The surface this binder covers is a short helical stretch and the loops beside it, on a pentapeptide repeat-containing protein from Vampirovibrio. The binder is a nanobody, numbered sequentially along its chain rather than by an antibody scheme.

The target reads: MADSHALNLIQEERYLEFNNYVDNAGGVVDLTGAHLRAYDLRKFKLQKADLSGAYLRSADLRSLDLSLARLDGASMKEAKVSGVLFPRYLSAQEIQLSLTFGTRLRADLQLMSLE

The starting nanobody reads: QVQLVESGGGSVQAGGSLRLSCAASGNLSSNDLLGWFRQAPGKEREGVAALIPSSGSTYYADSVKGRFTVSLDNAKNTVYLQMNSLKPEDTALYYCAALRLVLDSGGRVQPTYAYWGQGTQVTVSA

Co-folded model of the target and the binder:
Amino acid sequence: MADSHALNLIQEERYLEFNNYVDNAGGVVDLTGAHLRAYDLRKFKLQKADLSGAYLRSADLRSLDLSLARLDGASMKEAKVSGVLFPRYLSAQEIQLSLTFGTRLRADLQLMSLE
Amino acid sequence: QVQLVESGGGSVQAGGSLRLSCAASGNLSSNDLLGWFRQAPGKEREGVAALIPSSGSTYYADSVKGRFTVSLDNAKNTVYLQMNSLKPEDTALYYCAALRLVLDSGGRVQPTYAYWGQGTQVTVSA
């Protein structure tokens, strides 16, 4: 259940208002299941966002720090991801598979045990 | 550097079968995703099937699931696509690809490497 206010701000490219809203919430925002196809997300503070199950097809994520975000079940077919810092529990192969086929991202238990 | 050469394309009537081959020259890495893609005239290229060599895991597009099988022969360094129950909608230029996503020392995504073949035509007549 995505925060409809936060989602509207993204869809309207109102990144200054979004970032202020997120800052007031301690950096967290509920974007679960959000429909974010083809949006440019680069100016939005998403480091602690819950993007579980989000639809990120063709979204521009370049250079974002998503290391503390939740991305379980999100799909990213053809997203732009150069320079992204993903959560460490996602393997390169899992990310590549989602970028190529739009599969839902799944945590890698071996990578979770490394730290 | 990897070179990929597809073969096995051709014309077949609906309901028929074809087996595509993709011979690789050069070393594939453990990070590679080996995939089959297709592009019909006027349409965007789409992923058809993929295989992860390190685990043997496979993935199929919904439109081909149950009809197509991807496999790898490590000894021959060759990837196959067995296509059964072919439909006119499967008509396309079929490409083999080796794809790799690499993380730098800080864990950030580097640009994706992709090696593509020239393609082999598959034509399915009604």

Every structure and every effect on binding here comes from computation, not experiment. Each variant is built on the working design, the best so far, and compared with it. Swaps are always in the binder, and the residues they touch are the target's.

Arg108, in CDR3, lies against the target's Gly83, Val84 and Leu85 and hydrogen-bonds to the backbone of Ser63 and Gly83. Is Arg108Glu expected to keep, gain or lose binding? It is likely to lose a great deal. Glutamate retains only contact with Gly83, and the binder's Val109 slips off Val81. Backbone carbonyls need a hydrogen-bond donor, which probably explains why a carboxylate cannot stand in.

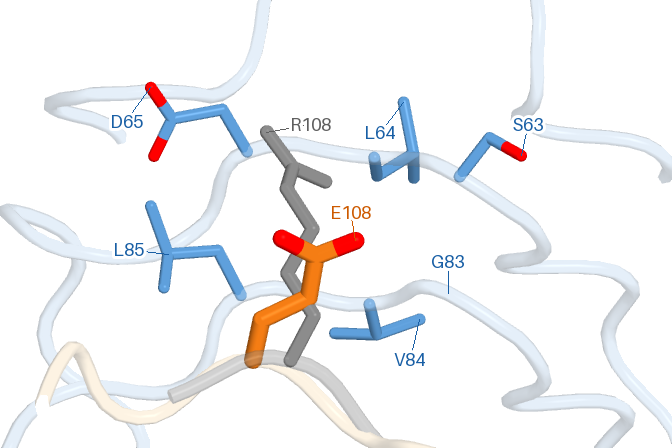
Arg108Glu near the target's Ser63, Gly83, Val84 and Leu85, with the old side chain gray, the new one orange and target residues blue. The close-ups each come from a single predicted structure, whose polar contacts are dashed; the text counts only contacts that most of the models share.

Ala50, in CDR2, touches the target's Phe101. Does Ala50Tyr, together with Arg108His, make a better binder? No, a far poorer one is predicted. Tyrosine adds contact with Leu97, while histidine touches Gly83 and Leu85 without arginine's hydrogen bonds. Histidine may be too short, though either swap could be responsible.

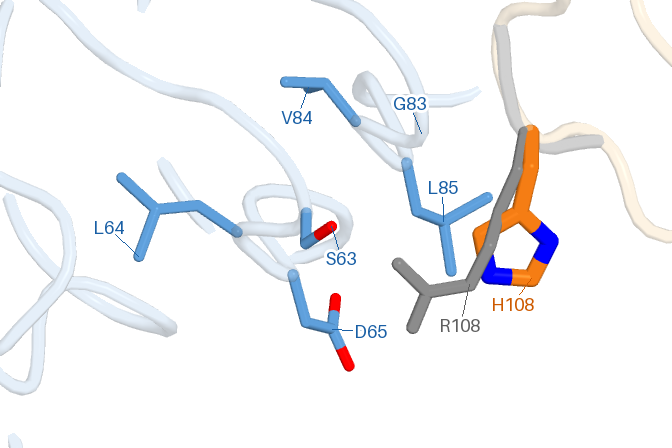
Arg108His beside the target's Ser63, Gly83, Val84 and Leu85.

Gly107, in CDR3, only grazes Val84, Leu85 and Phe86. Could Gly107Phe give a tighter hold? No, the modelled hold is much looser. The ring rests against Arg88, and the binder's Arg108 loses Val84. A bulky hydrophobe may keep this loop from seating properly.

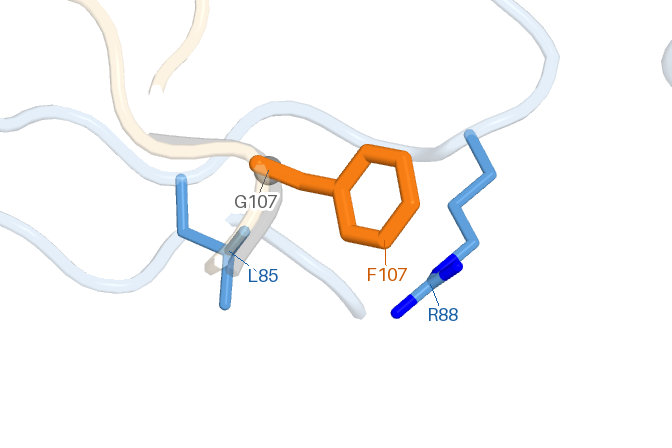
Gly107Phe with the target's Leu85 and Arg88.

Val109, also in CDR3, sits against Val81 and Phe86, and its backbone hydrogen-bonds to that of Gly83 and Val84. Would Val109Ile strengthen the grip? No, predicted binding stays roughly where it was. Isoleucine preserves all these contacts, as suits another branched hydrophobe, and valine remains in the working design.

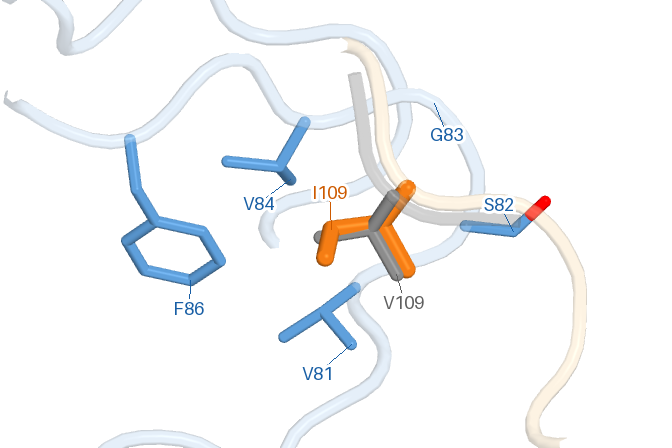
Val109Ile among the target's Val81, Gly83, Val84 and Phe86.

Leu33, in CDR1, lies on Gln96, Leu97 and Thr100 of the target helix. Should we expect Leu33Lys, combined with Arg108Phe at the loop, to boost binding? No, expect a steep decline. The model cannot place this variant reliably, so its contacts are unknown. A charge against the helix could hurt, as could losing arginine's donors.

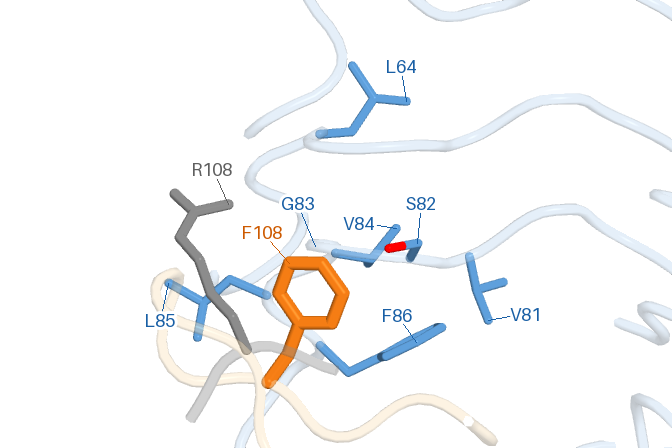
Arg108Phe near the target's Gly83, Val84, Leu85 and Phe86, with the variant laid onto the earlier design's pose.

Ile52, in CDR2, rests against Gln93. What is expected of Ile52Arg: binding kept, gained or lost? It is likely to be kept, and isoleucine stays. Arginine still touches Gln93 and hydrogen-bonds to Gln96, while the binder's Leu99 trades packing against Gln96 for a backbone hydrogen bond. This polar patch seems to accept either long or branched side chains.

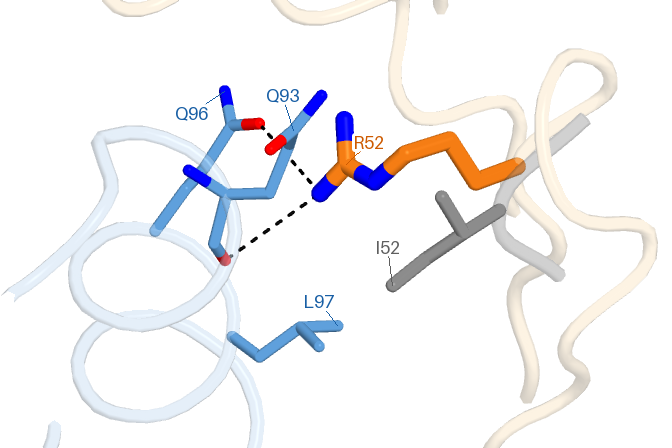
Ile52Arg beside the target's Gln93, Gln96 and Leu97.

Tyr59, in CDR2, covers Leu97, Phe101 and Thr103, while Gly107 skims the target loop. Is the Tyr59Ser, Gly107Val variant a better binder? No, it is predicted to be much poorer. No dependable binding arrangement emerges. Serine removes an aromatic surface and valine may crowd the loop, but their effects cannot be separated.

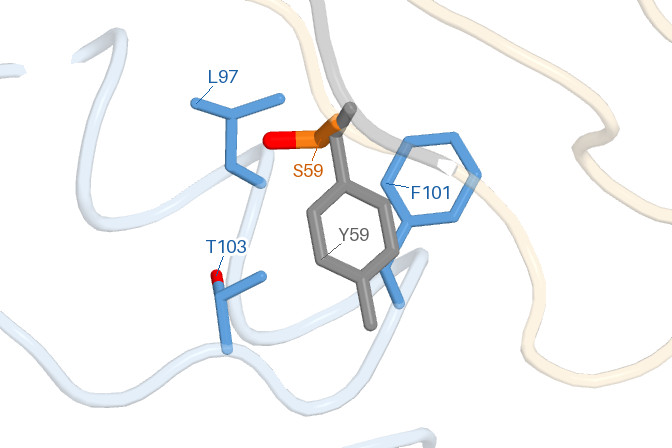
Tyr59Ser with the target's Leu97, Phe101 and Thr103.

Ile52 meets Gln93, and Val109 meets Val81 and Phe86 while pairing with the target backbone. Could Ile52Ser with Val109Ser tighten the hold? No, the computed hold is far looser. Ser52 hydrogen-bonds to Gln93, but Ser109 merely brushes Val84, Phe86 and Ile95, its backbone pairing gone, and the binder's Arg108 loses Val84. Losing a hydrophobic anchor at 109 is a plausible cause, though it is not tested alone.

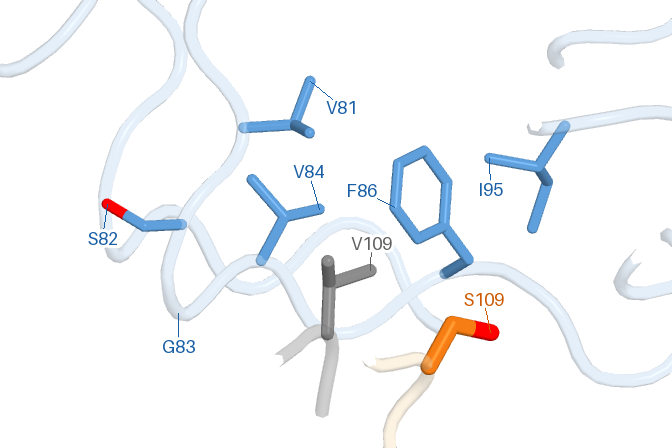
Val109Ser near the target's Val81, Val84, Phe86 and Ile95.

Asn31, in CDR1, has only glancing contact with Gln93, as Gly107 has with Val84, Leu85 and Phe86. Would Asn31Arg with Gly107Asn strengthen the grip? Yes, predicted binding strengthens, and both swaps enter the working design. Arg31 still only grazes Gln93. Asn107 pairs its backbone with Phe86, hydrogen-bonds to the backbone of Pro87 and Leu90, and lies against Arg88. Nearby, the binder's Val109 gains packing with Val84 but loses its bond to Gly83, and Arg108 loses Val84. A compact amide seems to suit exposed backbone better than a hydrophobe does, although the gain belongs to the pair.

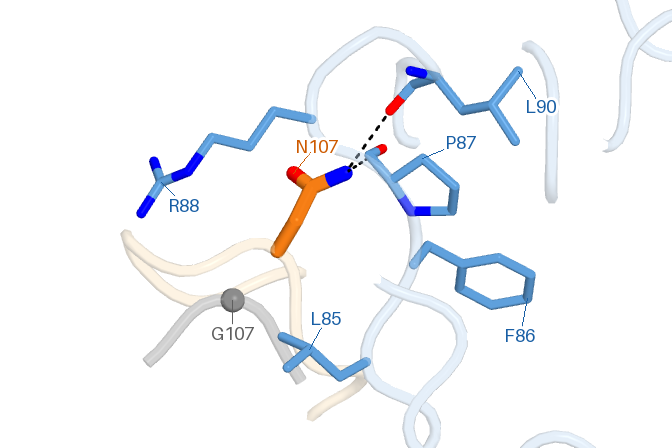
Gly107Asn with the target's Phe86, Pro87, Arg88 and Leu90.

Arg108 now hydrogen-bonds to the Gly83 backbone and touches Gly83 and Leu85. Should we expect a boost from Arg108Ile? No, expect a large decline in binding. The variant finds no trustworthy placement on the target. With just one swap involved, this suggests that a branched hydrophobe cannot replace arginine's reach and hydrogen bonding.

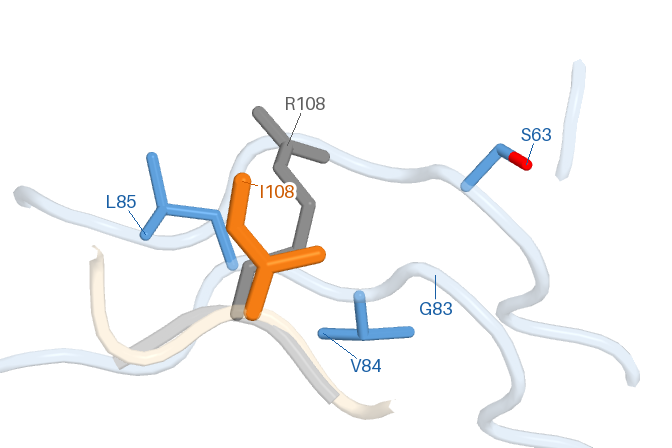
Arg108Ile near the target's Ser63, Gly83, Val84 and Leu85.

Arg31 sits at the fringe, just brushing Gln93. Does Arg31Ile stand to keep, gain or lose binding? It is likely to gain, and isoleucine joins the working design. Ile31 makes no lasting contact with the target, so the contacts do not explain the improvement.

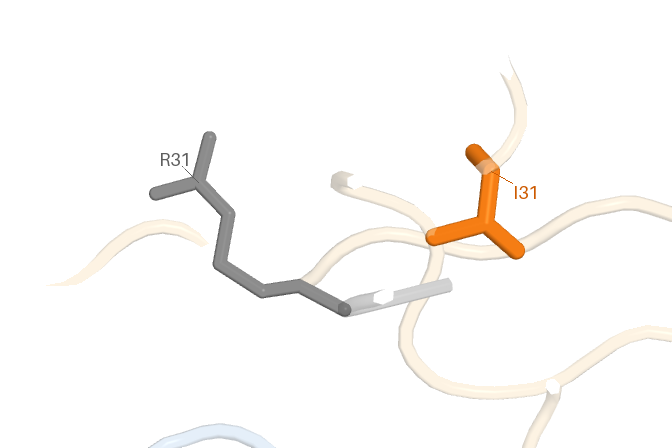
Arg31Ile, with the old binder laid onto the new pose and no target residue near enough to draw.

Leu33 lies on Gln96, Leu97 and Thr100, and Ser105, in CDR3, lightly meets Arg88. Does Leu33Gln with Ser105His make a better binder? No, the two designs are predicted to be on par, and neither swap is kept. Gln33 gives up Leu97 but stays against Gln96 and Thr100, hydrogen-bonding to the latter, while His105 has no stable partner. The new bond may offset the lost packing.

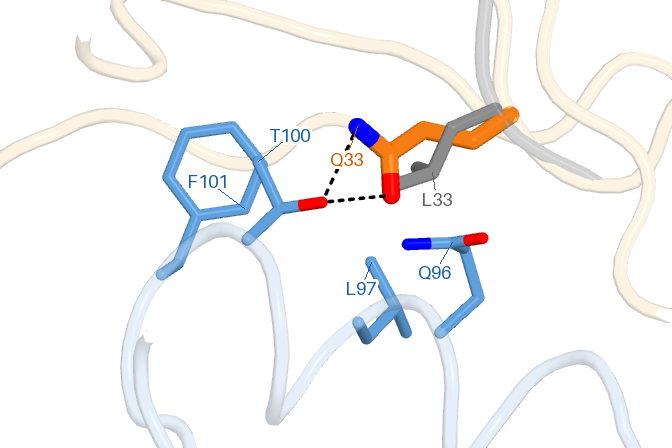
Leu33Gln against the target's Gln96, Leu97, Thr100 and Phe101.

The binder's Arg100, in CDR3, only skims Gln96. Could Arg100Gln, paired with the same Leu33Gln on the helix, give a tighter hold? No, the modelled hold stays similar, and the working design stands. Gln33 repeats its exchange, and Gln100 makes no persistent contact. Elsewhere the binder's Tyr59 gains a hydrogen bond to the target's Arg106, and its Leu103 leaves Ile95. Position 33 appears to tolerate a neutral polar side chain.

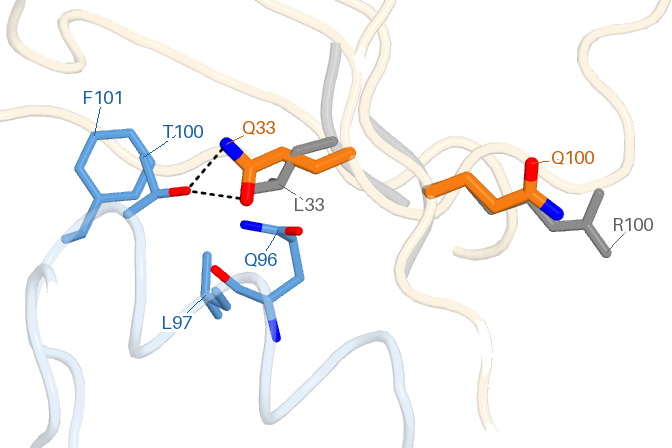
The Leu33Gln, Arg100Gln variant, with the target's Gln96, Leu97, Thr100 and Phe101.

Ala50 touches Phe101, and Arg108 holds Gly83 and Leu85. Would Ala50Tyr with Arg108Leu strengthen the grip? No, the predicted grip weakens greatly. Tyr50 adds Leu97 and Thr100, hydrogen-bonding to the latter, while Leu108 moves to Phe86, Ala92 and Ile95. The binder's Leu101 gains Gln93, but Asn107 loses its pairing with Phe86, Leu33 loses Thr100 and Leu103 loses Ile95. Without arginine, CDR3 may settle differently. Tyr50 is never tried alone, so its share is unknown.

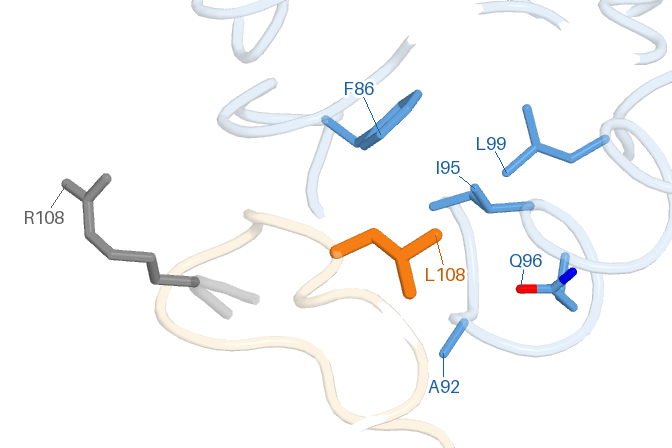
Arg108Leu near the target's Phe86, Ala92 and Ile95, with the old binder laid onto the new pose.

Asp32, in CDR1, rests against Gln93 and Gln96, while Ala114, in CDR3, has no regular contact with the target. Should we expect Asp32Asn with Ala114Asp to boost binding? Yes, a boost is likely, and both are carried forward. Asn32 keeps the same partners, Asp114 stays out of contact, and the binder's Leu101 gains a backbone hydrogen bond to Gln96. A neutral amide may sit more comfortably against the glutamines, but neither swap can be credited alone.

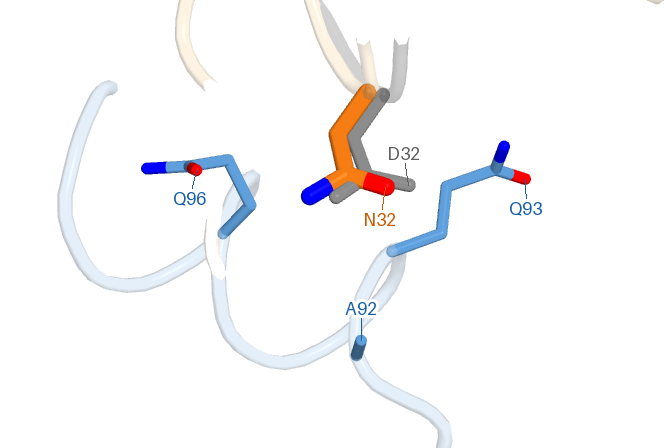
Asp32Asn beside the target's Ala92, Gln93 and Gln96.

The binder's Leu99, in CDR3, also lies against Gln96. Is Leu99Asp expected to keep, gain or lose binding? It is likely to lose binding, so leucine stays. Aspartate still touches Gln96, which leaves the contacts uninformative. Partly burying a charge without a compensating partner may be the cost.

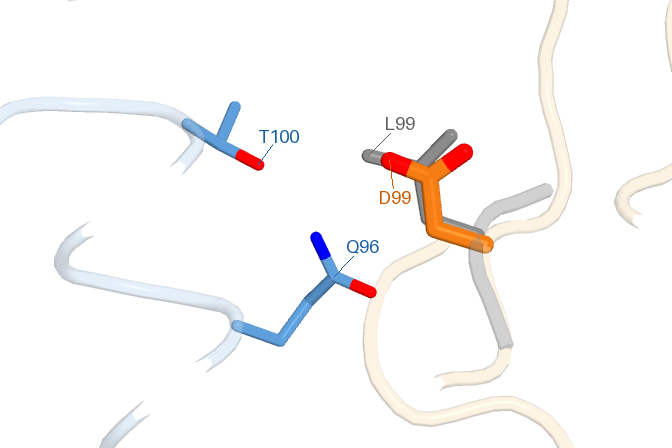
Leu99Asp with the target's Gln96 and Thr100.

Tyr59 now covers Leu97 and Phe101. Is the Tyr59Phe version a better binder? No, the prediction puts them level, and tyrosine stays. Phenylalanine keeps both contacts, though the binder's Ser105 loses a backbone hydrogen bond to Arg88. The ring seems to matter more than its hydroxyl.

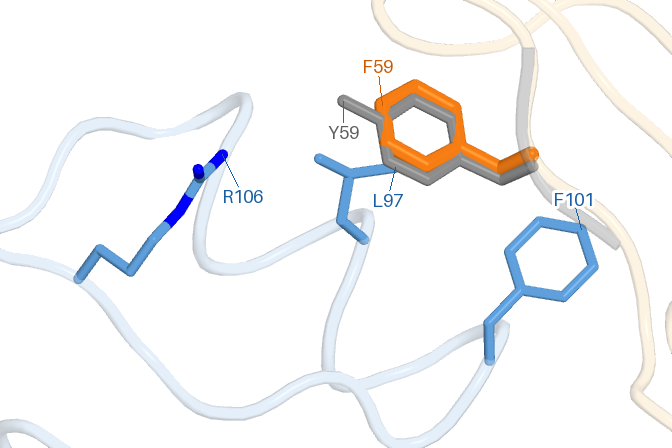
Tyr59Phe with the target's Leu97, Phe101 and Arg106.

The best design overall carries Asn31Ile, Asp32Asn, Gly107Asn and Ala114Asp. It is predicted to bind far better than the start, with a confidently modelled interface.

Its sequence reads: QVQLVESGGGSVQAGGSLRLSCAASGNLSSINLLGWFRQAPGKEREGVAALIPSSGSTYYADSVKGRFTVSLDNAKNTVYLQMNSLKPEDTALYYCAALRLVLDSGNRVQPTYDYWGQGTQVTVSA

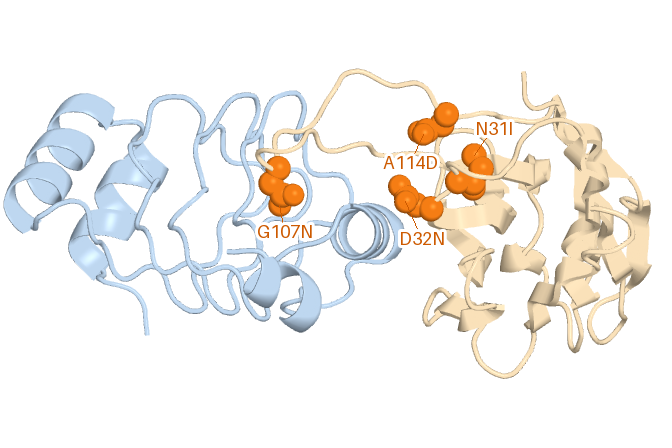
The whole final complex, with the target pale blue, the binder pale orange and side chains that differ from the start as orange spheres.

What, then, does this target want? Along its loop from Gly83 to Leu90, the predictions favor backbone hydrogen bonding from CDR3: a compact amide at binder position 107, arginine at 108, and valine or isoleucine at 109. Every variant lacking Arg108 fares far worse, as do those with phenylalanine or valine at 107 or serine at 109, though several carry a second swap.

Against the target helix, the predictions favor mostly uncharged side chains. The binder's Leu33, Phe37, Ala50 and an aromatic ring at 59 cover Leu97, Thr100 and Phe101, while its Asn32, Leu99, Leu101 and Leu103 meet the stretch from Ala92 to Gln96. Glutamine at 33 and arginine at 52 appear tolerated, and isoleucine is preferred to arginine at 31 for reasons the contacts do not reveal. Aspartate at 99 is best avoided, and lysine at 33 and serine at 59 remain suspect.